Side-chain replacements in a minibinder against a plasmid stabilization protein

The starting design is a helical minibinder of 77 residues, modelled against a plasmid stabilization system protein from Planctomycetia. Its first helix lies against the target's helices, and the following loop runs alongside a target strand.

Target: MPRIRLTASAQSDLAEIWHYIAIEQQSPLNADSLADAFNERFQLLASHPHSEELVEHLRLGTRRSIVKKRFLVFYQAESDGILILRVLHGARLIRPEDLG

Starting design: MVEEAGLYYIVKLLYRAGNTEVDEEVLKELVLSLPMESLKRIYRALSPEERDVHTEIVAKFLGMDPEEMRRILEEPN

Backbone model:
Amino acid sequence: MPRIRLTASAQSDLAEIWHYIAIEQQSPLNADSLADAFNERFQLLASHPHSEELVEHLRLGTRRSIVKKRFLVFYQAESDGILILRVLHGARLIRPEDLG
Amino acid sequence: MVEEAGLYYIVKLLYRAGNTEVDEEVLKELVLSLPMESLKRIYRALSPEERDVHTEIVAKFLGMDPEEMRRILEEPN
Repeated sequence: MPRIRLTASAQSDLAEIWHYIAIEQQSPLNADSLADAFNERFQLLASHPHSEELVEHLRLGTRRSIVKKRFLVFYQAESDGILILRVLHGARLIRPEDLG
Repeated sequence: MVEEAGLYYIVKLLYRAGNTEVDEEVLKELVLSLPMESLKRIYRALSPEERDVHTEIVAKFLGMDPEEMRRILEEPN
């Protein structure tokens, strides 16, 4: 089964997104639905780690996937799965330093 | 509290996706930063199956036996 590794930043990103929707927006069912969508996308990407195009103008070896039309998942292929680098809201201007 | 939401989310993620690896130091810091009241609140919000994952994680980083940790997490605040 392919591995899904999360960087410390990606873990924080996901927690902040969940907290914002569930607590600040008072929408816990929507937050859980989004969490399920992220997990489904991570599994798909881990099974097909080279399927999305590279975004190397931001960081070498990095790919981008879009979840729920507005969240950007940045990840890299690994020998047995993927490494999730960041999960960012698509309305933000994304710069190379955002990907570390 | 973002730390409480973070641990809740990670527990659910690890239960649903056994092939997922999280940063152990970040996970440890989440557990150690939360008061027992928060850890119990997370426990009550989780499904029975997810509670096993939560209990093992909390017990691991607090240095306690999982059976003892479960008894504590089940106590009212």

On the binder's first helix, Val2, Ala5, Tyr8 and Tyr9 cover the surface around target Trp18 and His19, while Arg16 forms a salt bridge with target Asp36. In the loop, Asn19 and Glu21 pair their backbones with the strand, and farther along Asp23 and Val26 rest on target Ala8. However plausible they seem, all the structures and binding effects here are computed, and none is measured. Each mutant is compared with the parent sequence, meaning the best design so far.

1. Would Y9D with L13A hurt how this binder sticks to the target? Yes, the pair is predicted to hurt badly. Binder Tyr9 lay against target Leu14, Trp18 and Ala35, and Leu13 grazed target Leu6 and Asn39, but the mutant cannot be placed reliably. A charge on that greasy patch is probably costly, though shortening Leu13 may contribute.

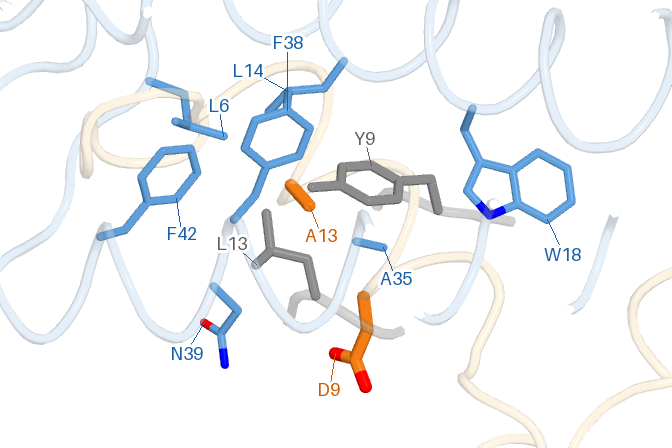
Y9D and L13A overlaid on the parent pose near target Leu14, Trp18 and Asn39, with old side chains gray, new ones orange and target residues blue. The close-ups each come from a single predicted structure, whose polar contacts are dashed; a bond that most other predictions lack is treated as absent in the text.

2. Does N19V favour binding or disfavour it? The prediction disfavours it. Binder Asn19 touched target Met1 and hydrogen-bonded to Gln43 and the backbones of Pro2 and Ile4. Valine's side chain cannot form hydrogen bonds, which may be why no dependable pose emerges.

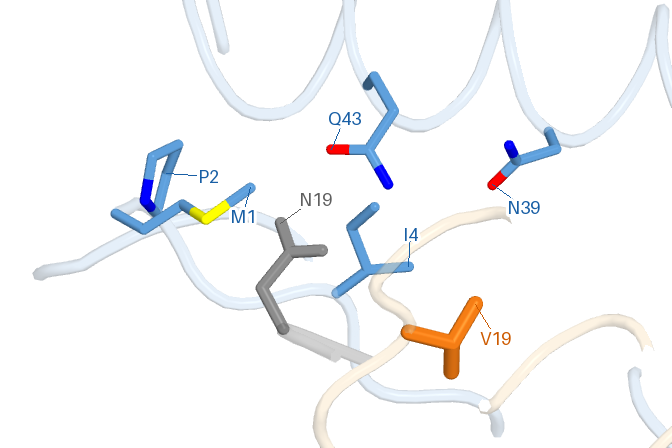
N19V overlaid on the parent pose near target Pro2, Ile4 and Gln43.

3. Is binding preserved in the T20I mutant? Preserved and improved, by prediction. Like threonine, isoleucine sits on target Ile4 and Leu6, but trading a hydroxyl for hydrocarbon probably suits these nonpolar neighbours better. T20I enters the parent sequence.

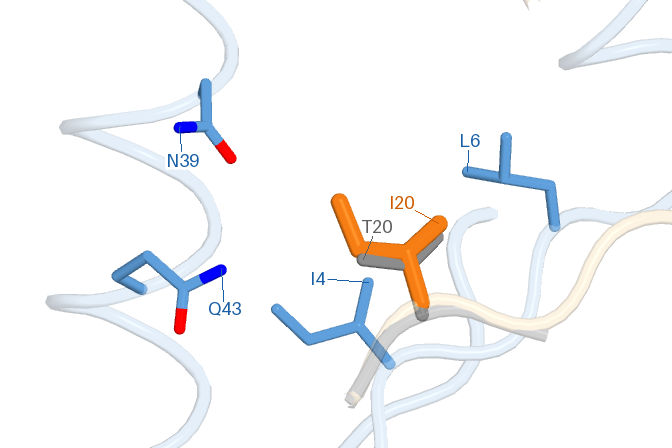
T20I beside target Ile4 and Leu6.

4. Would the N19I mutant bind better or worse than the parent sequence? It is expected to bind far worse. No trustworthy arrangement is found for the complex. Isoleucine helped one position along, but here it removes the amide that reached target Pro2 and Gln43, a likely cause of the loss.

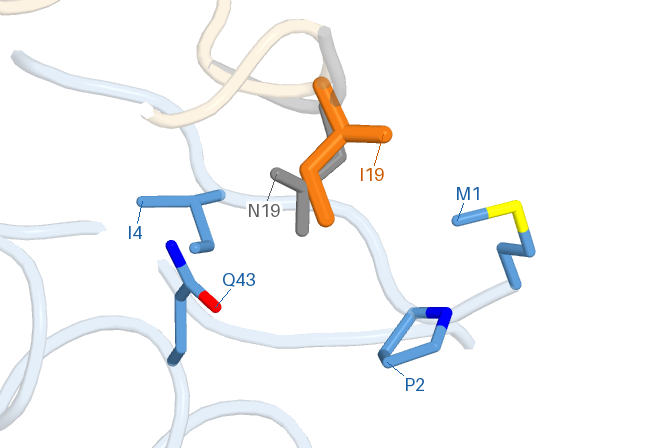
N19I with target Met1, Pro2, Ile4 and Gln43.

5. Would L27N with L30W weaken the binder's hold? No, it should help greatly, according to the prediction. Both leucines, on the binder's second helix, had little contact with the target. Now Asn27 hydrogen-bonds to target Gln11, and Trp30 spreads over target Gln11 and Ala15. Binder Val2 also gains target Ala15 and Glu16, and binder Leu13 settles against target Asn39. Neither replacement can claim the credit alone, and both are carried forward.

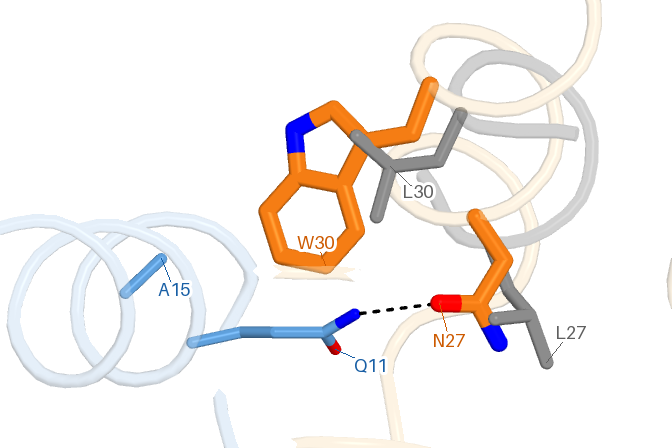
L27N and L30W beside target Gln11 and Ala15.

6. Is I20Q favourable or unfavourable for binding? Strongly unfavourable, as modelled. Glutamine keeps target Ile4 but leaves Leu6, and binder Leu13 parts from target Asn39. A flexible polar side chain seems a poor match for this nonpolar spot.

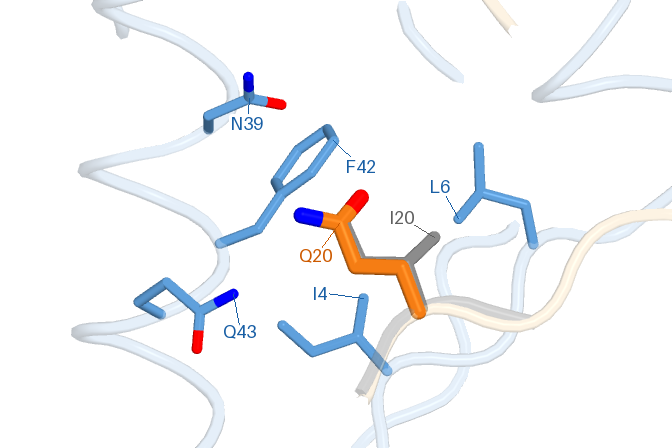
I20Q near target Ile4, Leu6 and Asn39.

7. Does binding hold up under Y8R with I10Q? No, it is predicted to fall. Binder Arg8 still meets target Trp18, and binder Gln10 adds a hydrogen bond to the existing contact with target Gln11. The contacts do not explain the decline, and an extra hydrogen bond evidently guarantees nothing.

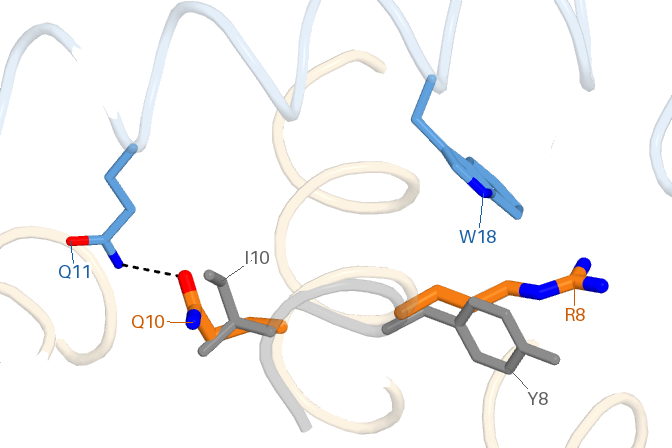
Y8R and I10Q with target Trp18 and Gln11.

8. Would I20R bind better or worse than its parent? Much worse, the computation suggests. Arginine touches target Ile4 but not Leu6, and neighbouring binder Asn19 loses its hydrogen bonds to target Pro2 and Gln43. The long, charged side chain appears to unsettle the loop around it.

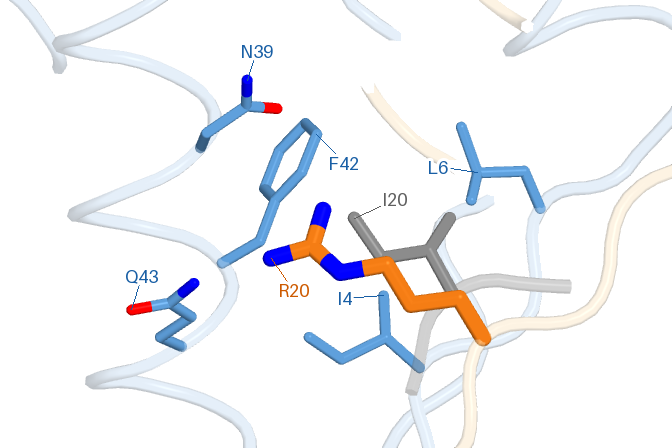
I20R near target Ile4, Leu6 and Gln43.

9. Would D23Y harm binding? Yes, the predicted harm is large. Binder Asp23 rested on target Ala8 and made a backbone hydrogen bond to target Gln11. Tyrosine instead meets target Arg5, Thr7 and Leu83 and pairs its backbone with Leu6, while binder Asn27 also loses its bond to Gln11. The new contacts apparently cannot repay those given up.

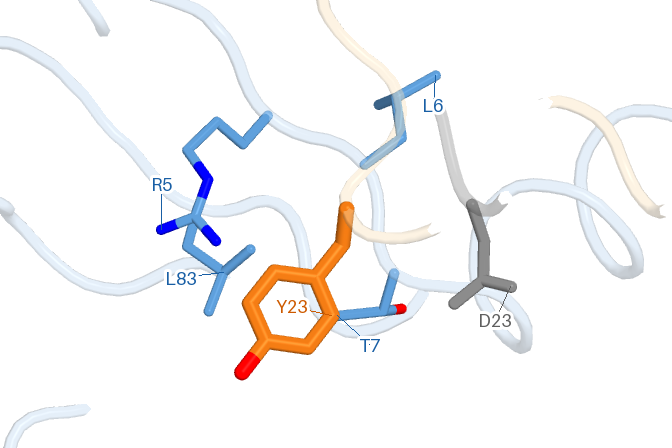
D23Y near target Arg5, Leu6, Thr7 and Leu83, with the parent binder overlaid on the new pose.

10. Does E21K favour binding or disfavour it? Neither, it seems from the prediction. Reversing the charge removes the salt bridge to target Arg3, but lysine still leans on Arg5 and keeps the backbone bonds to Ile4 and Leu6. The backbone pairing probably matters more than the charge. The parent sequence keeps Glu21.

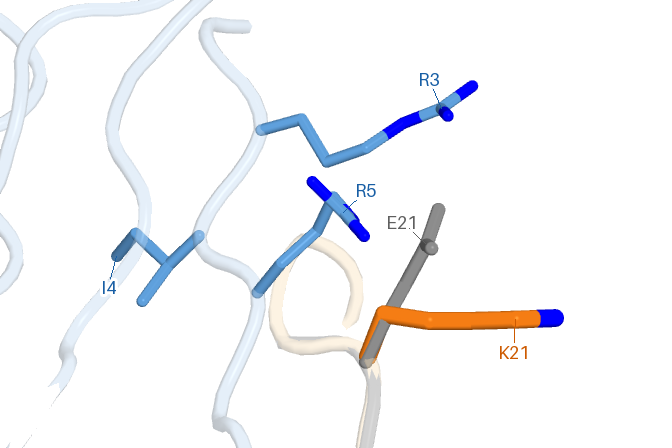
E21K beside target Arg3, Ile4 and Arg5.

11. Is binding preserved with N19W? No, it is expected to drop sharply. Tryptophan covers target Met1, Pro2 and Arg3 and still bonds to the Pro2 backbone, and binder Glu21 gains a salt bridge to target Arg5. Yet the hydrogen bonds to target Ile4 and Gln43 disappear, suggesting that bulk cannot substitute for asparagine's precise fit.

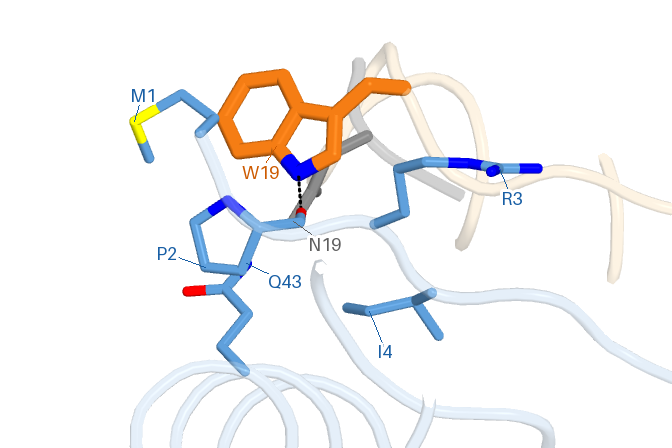
N19W with target Met1, Pro2, Arg3, Ile4 and Gln43.

12. Would a mutant carrying N19F and E21I bind better or worse than the parent sequence? Far worse, by prediction. Both positions tied the binder's loop to the target strand, and the mutant's placement is now uncertain. Earlier results cast suspicion on losing Asn19, but this pair does not separate the two effects.

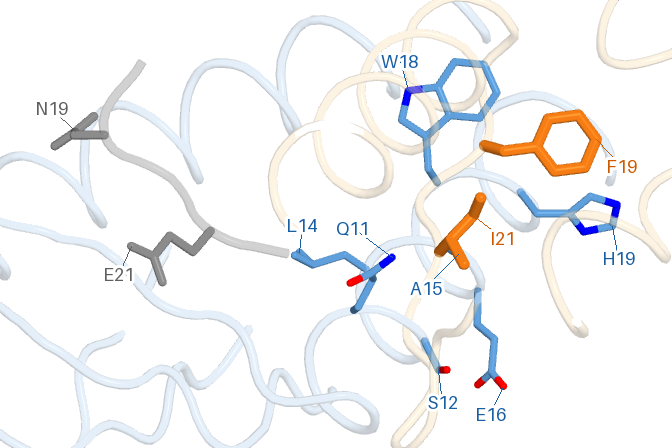
The N19F and E21I mutant overlaid on the parent pose, with target Gln11, Ala15, Trp18 and His19.

13. Would R16K hurt how the binder sticks? No, the prediction shows no real effect. Lysine maintains the salt bridge with target Asp36, so either positive side chain seems adequate. Arg16 stays in the parent sequence.

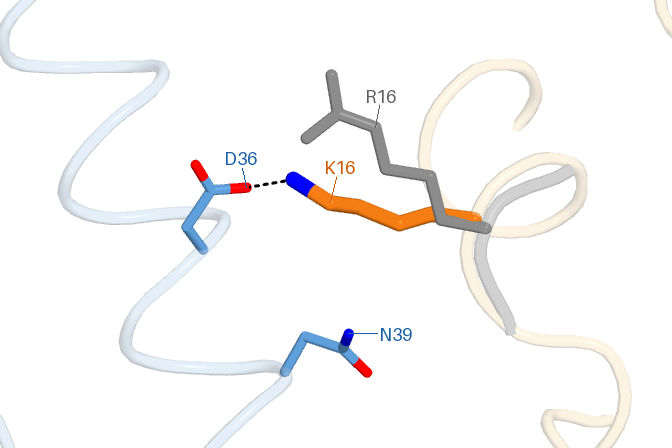
R16K beside target Asp36 and Asn39.

14. Do V2S and V22I together favour binding or disfavour it? They are computed to disfavour it heavily. Binder Val2 covered target Ala15, Glu16 and His19, whereas serine only brushes His19 and the binder's Met1 takes over that patch. Binder Ile22 sits more firmly on target Gln11, but binder Leu13 loses target Asn39. Either replacement could be responsible.

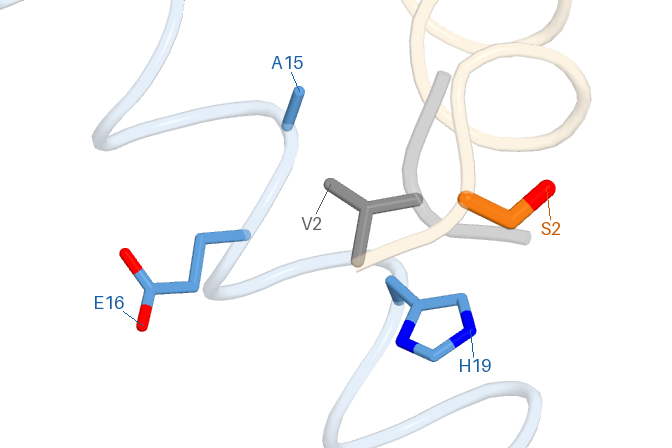
V2S near target Ala15, Glu16 and His19.

15. Is binding maintained with N19F alone? No, predicted binding is greatly reduced. Phenylalanine finds no lasting contact with the target, so the bonds to Pro2, Ile4 and Gln43 are gone. This replacement is enough to do severe damage without E21I.

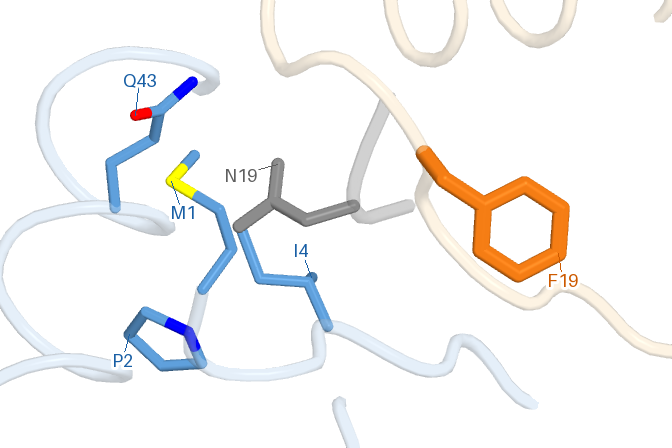
N19F with target Pro2, Ile4 and Gln43.

16. Would the Y9I mutant bind better or worse than the parent sequence? Better, as modelled. Isoleucine keeps target Leu14 and Trp18 and exchanges Ala35 for Ala31 and Leu34. Binder Tyr8 and Lys12 now reach target Ala31, and Lys12 forms a salt bridge with target Asp32, although binder Ile20 slips off target Leu6. A smaller hydrophobic side chain may let the helices sit closer. Y9I is carried forward.

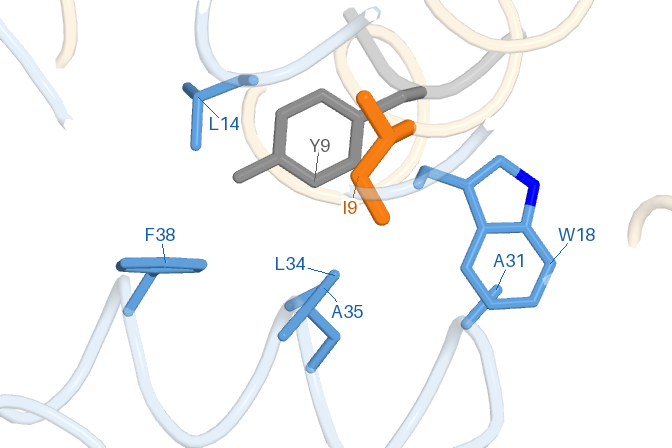
Y9I among target Leu14, Trp18, Ala31, Leu34 and Ala35.

17. Would I20V loosen the binder's grip? No, little change is expected. Valine rests on target Ile4 as isoleucine does, so a branched, nonpolar side chain of either size appears to serve. Ile20 is retained.

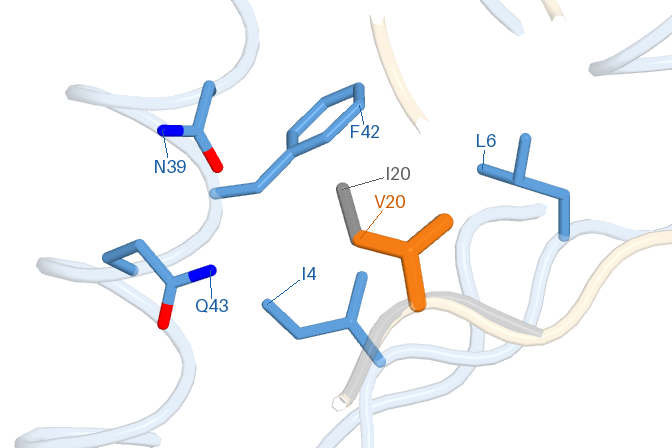
I20V near target Ile4 and Leu6.

18. Does V2S with N19I work for binding or against it? Strongly against it, in the prediction. The pair removes the valine that covered target Ala15, Glu16 and His19 and the amide that bonded to target Pro2 and Gln43, leaving no convincing pose. N19I was very damaging by itself in an earlier parent, so the share due to V2S is unknown.

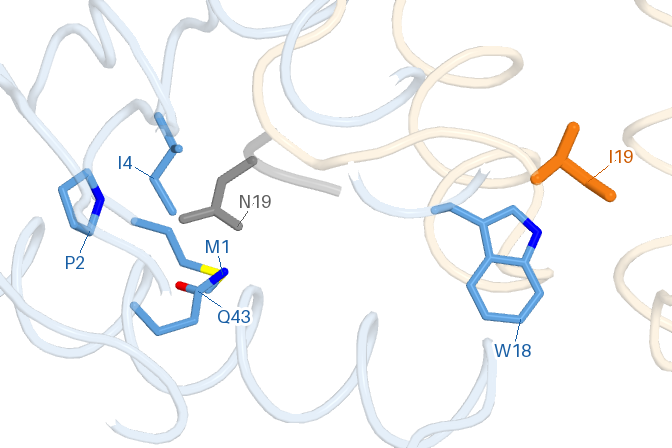
N19I overlaid on the parent pose near target Pro2, Ile4 and Gln43.

19. Is binding preserved in the M1E mutant? Yes, it is predicted to be essentially preserved. Either side chain only skims target His19, and binder Arg16 loses a hydrogen bond to the target's Asp32 backbone at no evident cost. The replacement is not adopted.

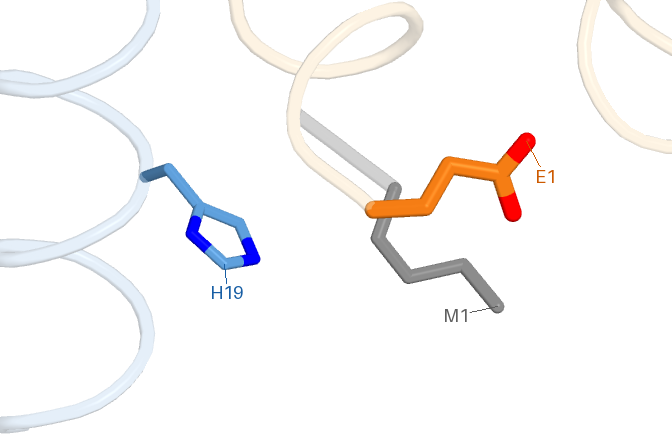
M1E near target His19.

The best design overall carries Y9I, T20I, L27N and L30W. It is predicted to bind far better than the starting design, and its interface is modelled with confidence.

Its sequence: MVEEAGLYIIVKLLYRAGNIEVDEEVNKEWVLSLPMESLKRIYRALSPEERDVHTEIVAKFLGMDPEEMRRILEEPN

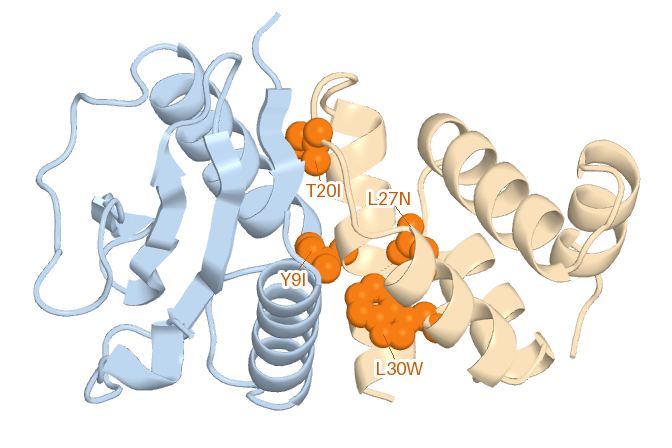
The whole complex, with the target pale blue, the binder pale orange and the side chains from Y9I, T20I, L27N and L30W as orange spheres.

What, then, does this target want from a binder? Along its strand, the predictions favour a loop that pairs backbones with target Ile4 and Leu6. That loop does best with asparagine at binder position 19, reaching target Pro2 and Gln43, and isoleucine or valine at 20. On the target's helices, they favour isoleucine at binder position 9 against target Leu14 and Trp18, with positive side chains at 12 and 16 facing target Asp32 and Asp36. Around target Gln11, they favour keeping binder Asp23 and supplying Asn27 and Trp30 together.

Binder positions 1 and 21 each tolerate a change in charge. The predictions argue against hydrophobic or aromatic residues at 19, long polar or charged ones at 20, and tyrosine at 23. The pairs Y9D with L13A, Y8R with I10Q, and V2S with V22I are also best avoided, though the blame within each remains unassigned.